The nanobody covered a patch of β-strands and an adjoining loop on a DUF3124 domain-containing protein from Bacteroidota. The strands offered aromatic and aliphatic side chains flanked by basic ones, and the loop carried a pair of lysines.

Target: MKKIFLFLSVMVIVSCNQEKKFDSFSKDKLRNFDPDIYELRDYNVKLVKGQILYMPIYSNIPHFMDSIKIDMSAFVAFHNTDFKHTIKLKRVQYFDTKGKLVHDFLLNGTRELSPLETVDFYVPYRDQSGTGANFLIEWKSDSLVTEPLVESITINTKMQHCVAVLSQGKVIKELK

Starting nanobody: EVQLVESGGGLVQAGGSLRLSCVASGISNNILFFAWYRQPPGNERDWVATIRPFGRSLADSVKGRFTVSRDNAKNTLYLQMNSLEPEDTATYYCWDILDDIWGQGTLVTVSS

In silico complex, binder last:
Amino acid sequence: MKKIFLFLSVMVIVSCNQEKKFDSFSKDKLRNFDPDIYELRDYNVKLVKGQILYMPIYSNIPHFMDSIKIDMSAFVAFHNTDFKHTIKLKRVQYFDTKGKLVHDFLLNGTRELSPLETVDFYVPYRDQSGTGANFLIEWKSDSLVTEPLVESITINTKMQHCVAVLSQGKVIKELK
Amino acid sequence: EVQLVESGGGLVQAGGSLRLSCVASGISNNILFFAWYRQPPGNERDWVATIRPFGRSLADSVKGRFTVSRDNAKNTLYLQMNSLEPEDTATYYCWDILDDIWGQGTLVTVSS
Repeated sequence: MKKIFLFLSVMVIVSCNQEKKFDSFSKDKLRNFDPDIYELRDYNVKLVKGQILYMPIYSNIPHFMDSIKIDMSAFVAFHNTDFKHTIKLKRVQYFDTKGKLVHDFLLNGTRELSPLETVDFYVPYRDQSGTGANFLIEWKSDSLVTEPLVESITINTKMQHCVAVLSQGKVIKELK
Repeated sequence: EVQLVESGGGLVQAGGSLRLSCVASGISNNILFFAWYRQPPGNERDWVATIRPFGRSLADSVKGRFTVSRDNAKNTLYLQMNSLEPEDTATYYCWDILDDIWGQGTLVTVSS
């Protein structure tokens, strides 16, 4: 019933309890690892070489009773989940509900991600793309890699109370 | 692999009509997510129309005059242009959005 309040409480507690230097997770026990641990091959996960993903973005959503729409800002996070290999982002393109290209984050470039690296892309605020807005994201690797995790968080930042929505990308094409 | 070939451009007087075609070869799917863009002389490419699996949209500047359609049996995207104006003069490009392939373009010149 108060899941939004519970989310806000958790976020506030994490923010208020933060230290610039986190030492509870830097204990030697946690960091005293054997390099051979990374050679475990017990993970039963899908290995892929490239994908095109669709990531919905809800940049402007109706406020329920007042015909008012809530403007949202968003970021998309792309996580290289592979422990060993680099992946390359080839396209990160943002379209409106009508299928018009609004912004191309990479243009003619590429973005490499090292093992376990994350990159994010911020959606310009006050975008009027509506509920059909989306990212089209293409990535490739020279090696078989674990499937990247692609998520977005959409936030209203103009209200005194945060509203946040998590969305996950959908793979629409596997690349060879 | 995937190739797009636009055709149907040419010289036409204001008020006239043209039908542009974009023939796709080497695609593994039907015409699913394609767009028409145009580049007026000395300017940047400008959005004209998008066709999606379940819909189509046109730029406000061409609504009521242009129509976008597809024939999946021929792997062809069409742009029907009616009531042409000199401001419609441009090179028209077809874009296969999923494959990220552009055609070479077809020139449309509208004389007054």

All structures and binding outcomes were computed, not measured. Each round mutated the best design so far, called the template, and was compared with it. Numbering is sequential along each chain rather than by an antibody scheme, and residues belong to the binder unless marked as the target's.

## Round 1: positions 57 and 95

Ser57 to Glu with Trp95 to Met was predicted to be severely damaging. In the template, CDR2 Ser57 lay against target Lys98, while CDR3 Trp95 covered target Gln93, Phe95 and Leu101. The variant could not be placed reliably. Losing the broad indole ring may have mattered, but neither mutation was tested alone.

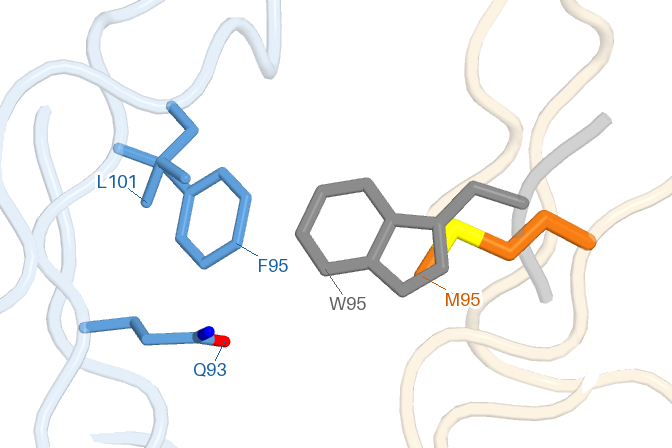
Trp95 to Met near target Gln93, Phe95 and Leu101, with the old side chain gray, the new one orange and target residues blue. Here and below, any dashes link polar atoms that lie close in one sampled model; the text goes by what most predictions agree on, which may be fewer bonds.

## Round 2: positions 57 and 98

Ser57 to Leu with Leu98 to Val underperformed in silico. CDR3 Leu98 had touched target Leu136 and hydrogen-bonded through its backbone to target Arg91. Valine has less reach, but the modelled complex was too uncertain to implicate either mutation.

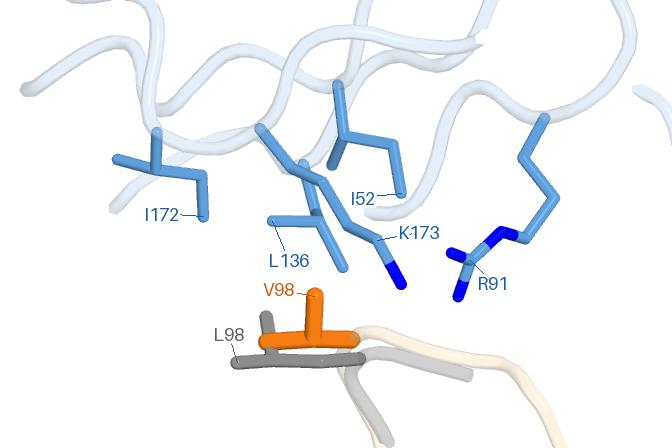
Leu98 to Val near target Ile52, Arg91, Leu136 and Ile172.

## Round 3: positions 52, 97 and 98

Arg52 to Lys, Ile97 to Leu and Leu98 to Gly were together computed to be highly unfavorable. CDR2 Arg52 had hydrogen-bonded to the backbone of target Lys98. CDR3 Ile97 had rested on target Phe95, its backbone bonded to target Arg91. No dependable binding mode emerged; glycine may have loosened CDR3 while removing a hydrophobic contact.

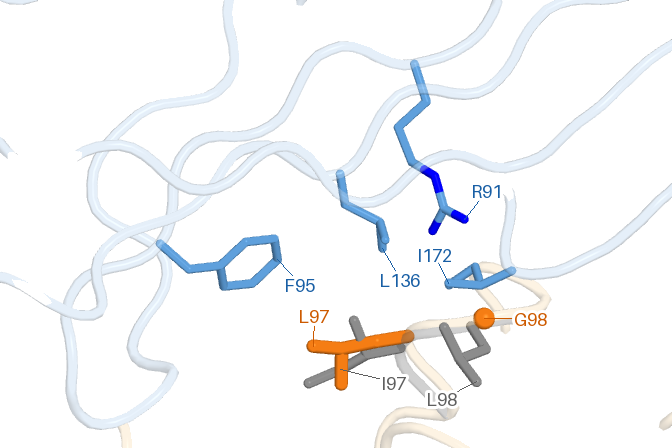
Ile97 to Leu and Leu98 to Gly near target Arg91, Phe95 and Leu136.

## Round 4: position 57

For Ser57 to Val alone, the predicted effect was strongly negative. Serine's contact with target Lys98 gave way to an unresolved interface. Branching close to the backbone may suit this site poorly, although no contacts were available to confirm this.

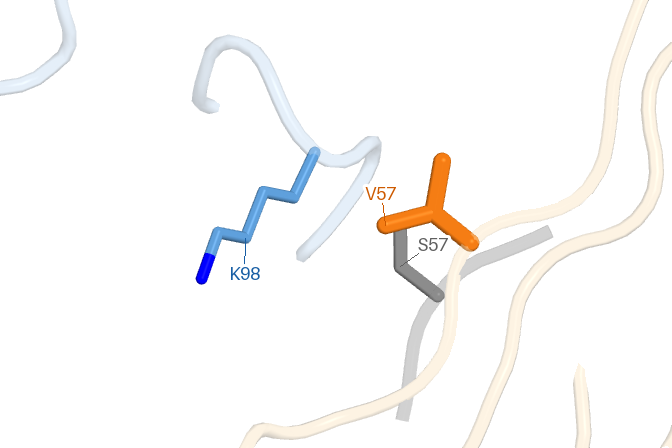
Ser57 to Val beside target Lys98.

## Round 5: position 57

Ser57 to Tyr was predicted to be tolerated, with no clear gain, and was not retained. Tyrosine still lay against target Lys98, although Arg52 lost its hydrogen bond to that residue's backbone. Size alone therefore seemed not to explain the valine result.

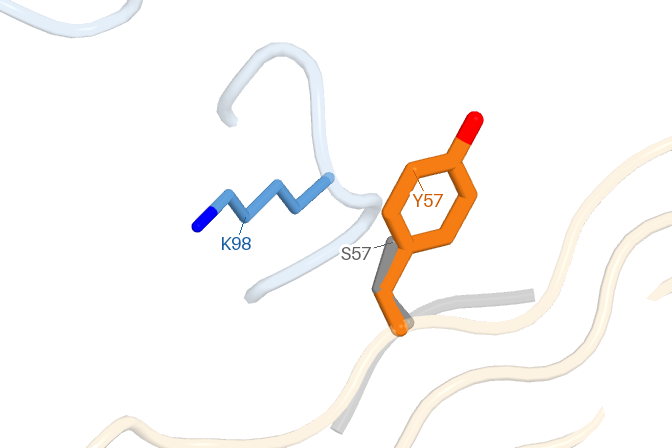
Ser57 to Tyr beside target Lys98.

## Round 6: position 100

Asp100 to Gln underperformed badly in silico. This CDR3 aspartate had nestled against target Arg91 and formed a salt bridge with it. Glutamine is both neutral and longer, and without a trustworthy model of the complex those effects could not be separated.

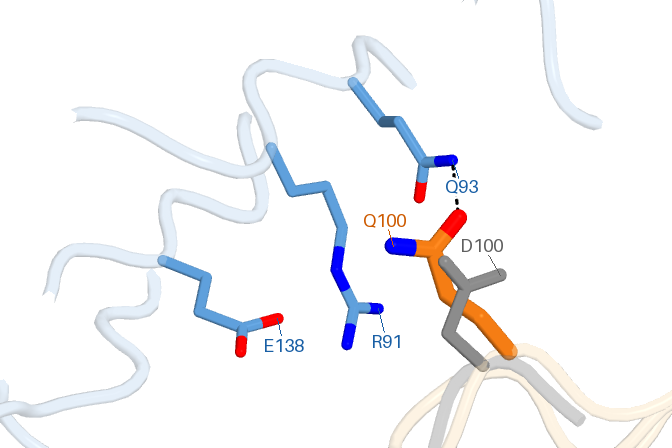
Asp100 to Gln near target Arg91, Gln93 and Glu138.

## Round 7: position 33

Phe33 to Trp was predicted to be advantageous and became the template. The CDR1 phenylalanine had made no consistent target contact, whereas tryptophan reached target Tyr54, suggesting that its larger ring supplied useful aromatic packing. Arg52 moved its hydrogen bond from the backbone of target Lys98 to that of target Thr97, and Leu98 lost contact with target Leu136.

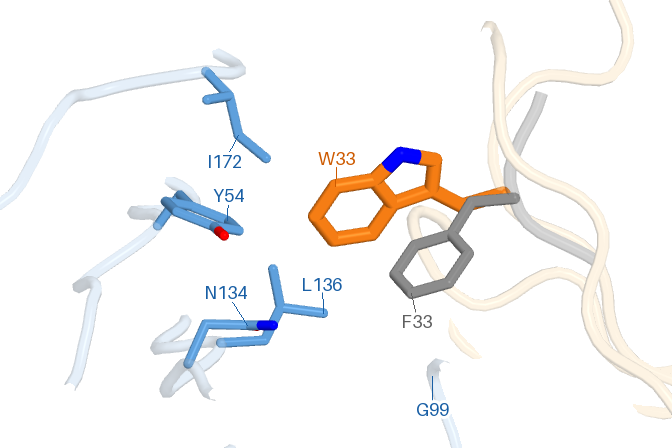
Phe33 to Trp near target Tyr54, Asn134 and Leu136.

## Round 8: positions 97, 98 and 100

Combining Ile97 to Ser, Leu98 to Trp and Asp100 to Gly had a strongly negative predicted effect. All these positions had engaged target Arg91, and Ile97 had also covered target Phe95. The variant's placement was uncertain. Lost hydrophobic contact, added bulk or the missing carboxylate could each have contributed.

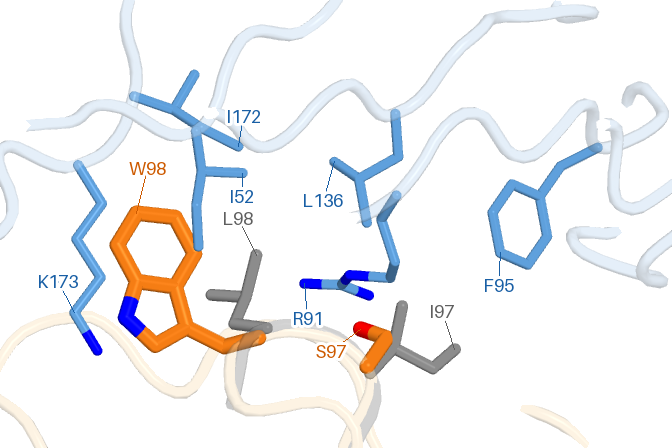
Leu98 to Trp and Ile97 to Ser, laid onto the earlier design's pose, near target Arg91, Phe95 and Leu136.

## Round 9: position 100

Asp100 to Gly on its own was computed to be unfavorable. The salt bridge disappeared, and glycine only grazed target Arg91. Leu98 gained contacts with target Ile52 and Ile172, which apparently did not compensate for the missing side chain.

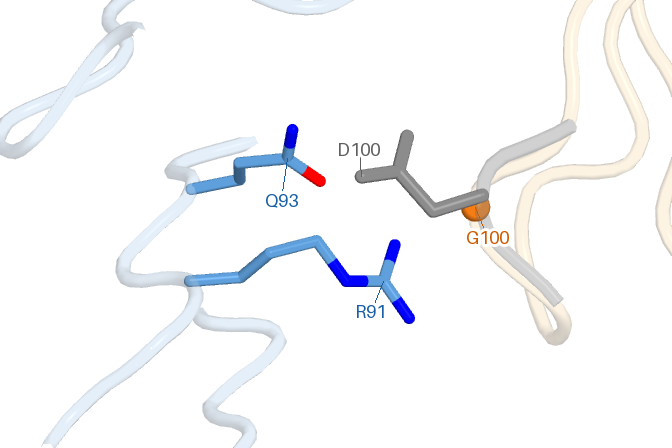
Asp100 to Gly near target Arg91 and Gln93.

## Round 10: position 100

The template outperformed the Asp100 to Glu variant in silico. Glutamate kept the packing and salt bridge with target Arg91 and added a hydrogen bond to target Gln93. However, its longer side chain brought negative charge near target Asp104 and Glu138, and repulsion may have outweighed the gain.

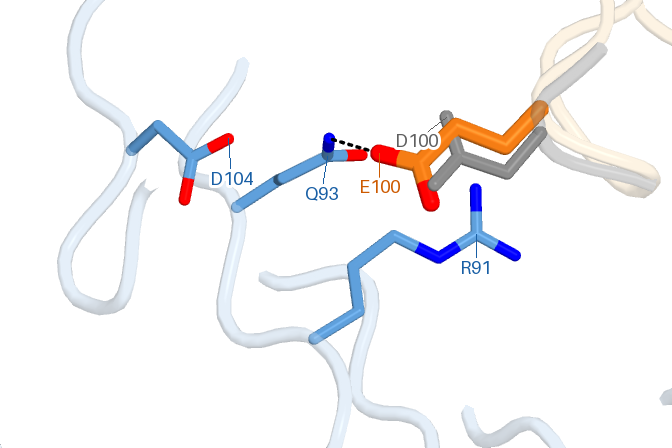
Asp100 to Glu near target Arg91, Gln93 and Asp104.

## Round 11: position 99

Asp99 to Tyr was predicted to be damaging. In CDR3, a salt bridge to target Lys173 was replaced by packing against the same lysine, while Leu98 gained contact with target Ile52. Charge pairing appeared to serve this site better than an aromatic ring.

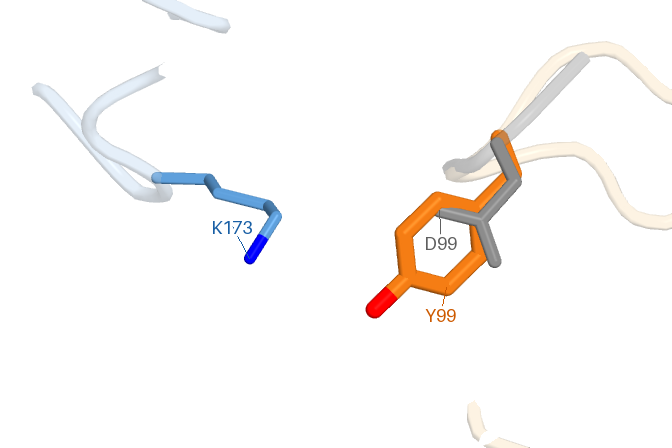
Asp99 to Tyr beside target Lys173.

## Round 12: positions 29 and 97

Asn29 to Asp with Ile97 to Val was computed to be favorable, and both were carried forward. Position 29, in CDR1, had no persistent target contact before or after. The smaller valine preserved the backbone bond to target Arg91 and the packing on target Phe95. Leu98 regained target Leu136, while Asp100 came close to the like-charged target Glu138. A better CDR3 fit was plausible, but neither mutation could be credited individually.

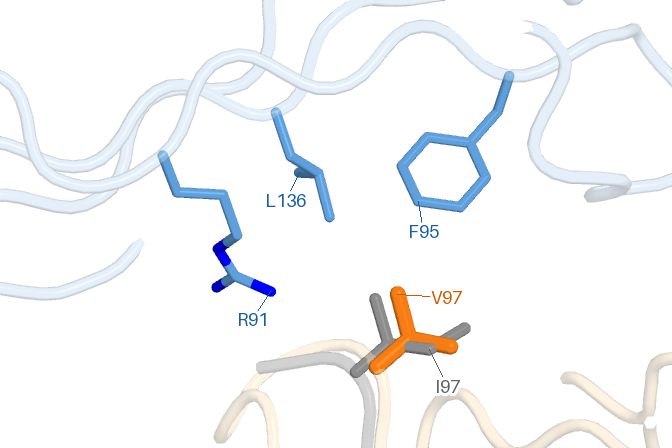
Ile97 to Val near target Arg91, Phe95 and Leu136.

## Round 13: positions 98 and 100

Leu98 to Asp with Asp100 to Lys was predicted to be very damaging. No credible arrangement of the complex was found. The pair presumably put a charge against hydrophobic target Leu136 and turned attraction to target Arg91 into repulsion.

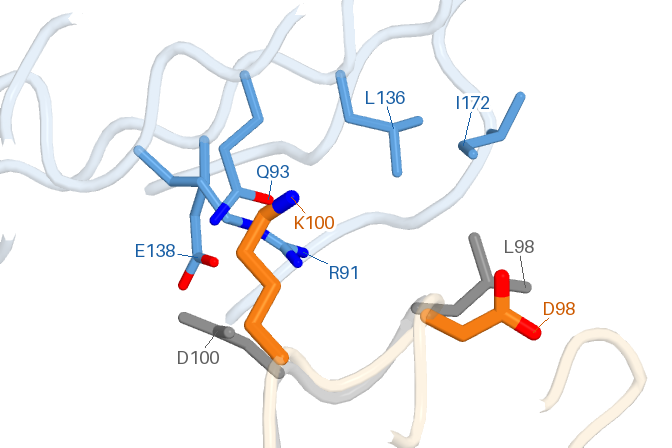
Leu98 to Asp and Asp100 to Lys, laid onto the earlier design's pose, near target Arg91, Leu136 and Glu138.

## Round 14: position 100

The predicted effect of Asp100 to Trp was sharply negative. Tryptophan still touched target Arg91 and removed the charge near target Glu138, but the salt bridge was lost, as was the contact between Trp95 and target Gln93. The bulky ring may have disturbed neighboring packing.

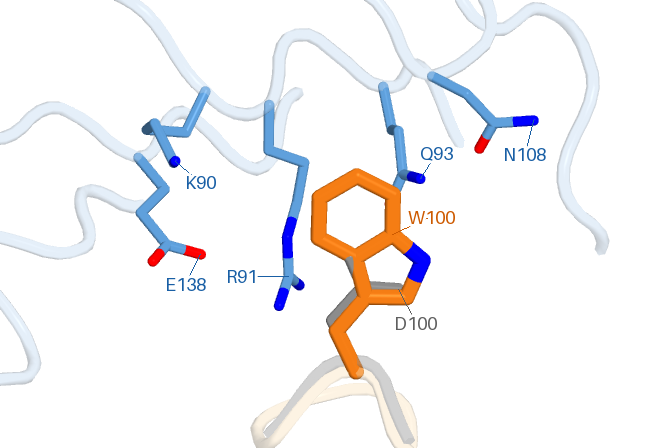
Asp100 to Trp near target Arg91, Gln93 and Glu138.

## Round 15: positions 98 and 99

Leu98 to Gln with Asp99 to Gln was computed to be markedly unfavorable. Gln98 kept the backbone bond to target Arg91 but lost target Leu136. Gln99 merely brushed target Arg91 and Lys173, forming no salt bridge. These losses probably outweighed renewed packing of Trp33 on target Tyr54.

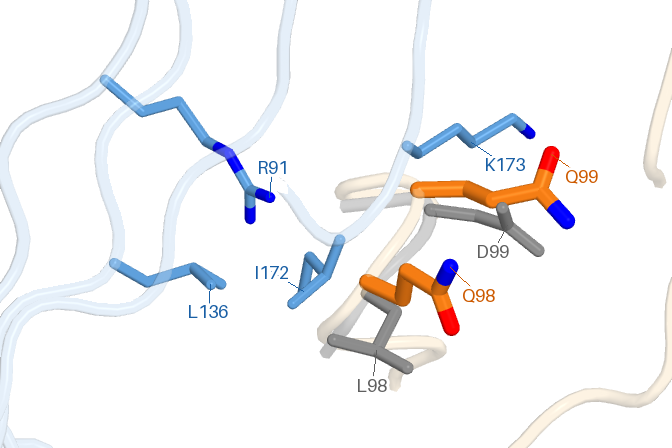
Leu98 to Gln and Asp99 to Gln near target Arg91, Leu136 and Lys173.

## Round 16: positions 57, 98 and 100

Ser57 to Gly, Leu98 to Ile and Asp100 to Asn together outperformed the template in silico and were adopted. Gly57 scarcely met target Lys98, while Ile98 preserved leucine's contacts with target Arg91 and Leu136. Asn100 stayed against target Arg91, giving up the salt bridge but also the like-charge encounter with target Glu138. Trp33 exchanged target Leu136 for target Tyr54. Relief of repulsion may have helped, although no single mutation was isolated.

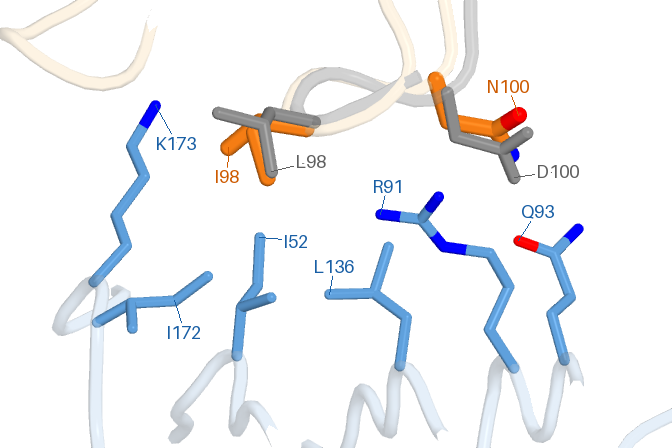
Leu98 to Ile and Asp100 to Asn near target Arg91, Gln93 and Leu136.

## Round 17: positions 98 and 100

Ile98 to Leu with Asn100 to Leu greatly underperformed in silico. Both positions kept their contacts, Asp29 gained a salt bridge to target Lys173, and Trp33 regained target Leu136, so the contacts did not explain the decline. Because earlier templates had carried Leu98, a nonpolar residue in the charged surroundings of position 100 was the likelier, though unproven, cause.

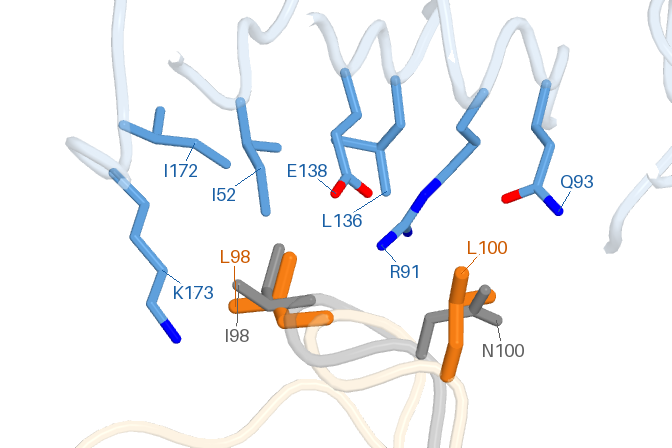
Ile98 to Leu and Asn100 to Leu near target Arg91, Leu136 and Glu138.

## Final design and target preferences

The round 16 design was the best overall, with a confidently modelled interface and far better predicted binding than the starting nanobody. It carried Asp29, Trp33, Gly57, Val97, Ile98 and Asn100.

Final nanobody: EVQLVESGGGLVQAGGSLRLSCVASGISDNILWFAWYRQPPGNERDWVATIRPFGRGLADSVKGRFTVSRDNAKNTLYLQMNSLEPEDTATYYCWDVIDNIWGQGTLVTVSS

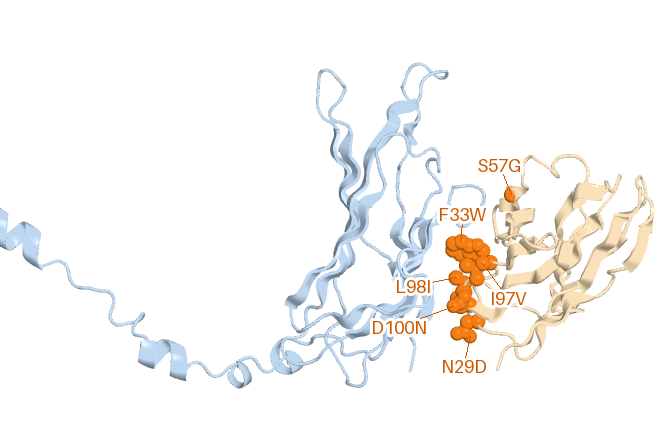
The final complex, with the target pale blue, the binder pale orange and side chains that differ from the start as orange spheres.

The predictions favored hydrophobic coverage of the target's strands: Trp33 on target Tyr54 and Phe95, Trp95 on target Gln93, Phe95 and Leu101, and branched aliphatic residues at 97 and 98 on target Phe95 and Leu136, with their backbones bonded to target Arg91. The target loop from Thr97 to Leu101 was held by Trp47 packing, backbone-directed hydrogen bonds from Tyr37, Thr50 and Arg52, and a salt bridge from Asp60 to target Lys98, although most of these positions were never varied.

At the charged edge, the predictions favored aspartate at 99, facing target Lys173, and a short polar side chain at 100, either aspartate or, in the final combination, asparagine. They disfavored longer, bulky or absent side chains at 100, neutral replacements at 99 and valine at 57. Combinations placing glycine, tryptophan or a polar residue at 98 were also computed to be unfavorable.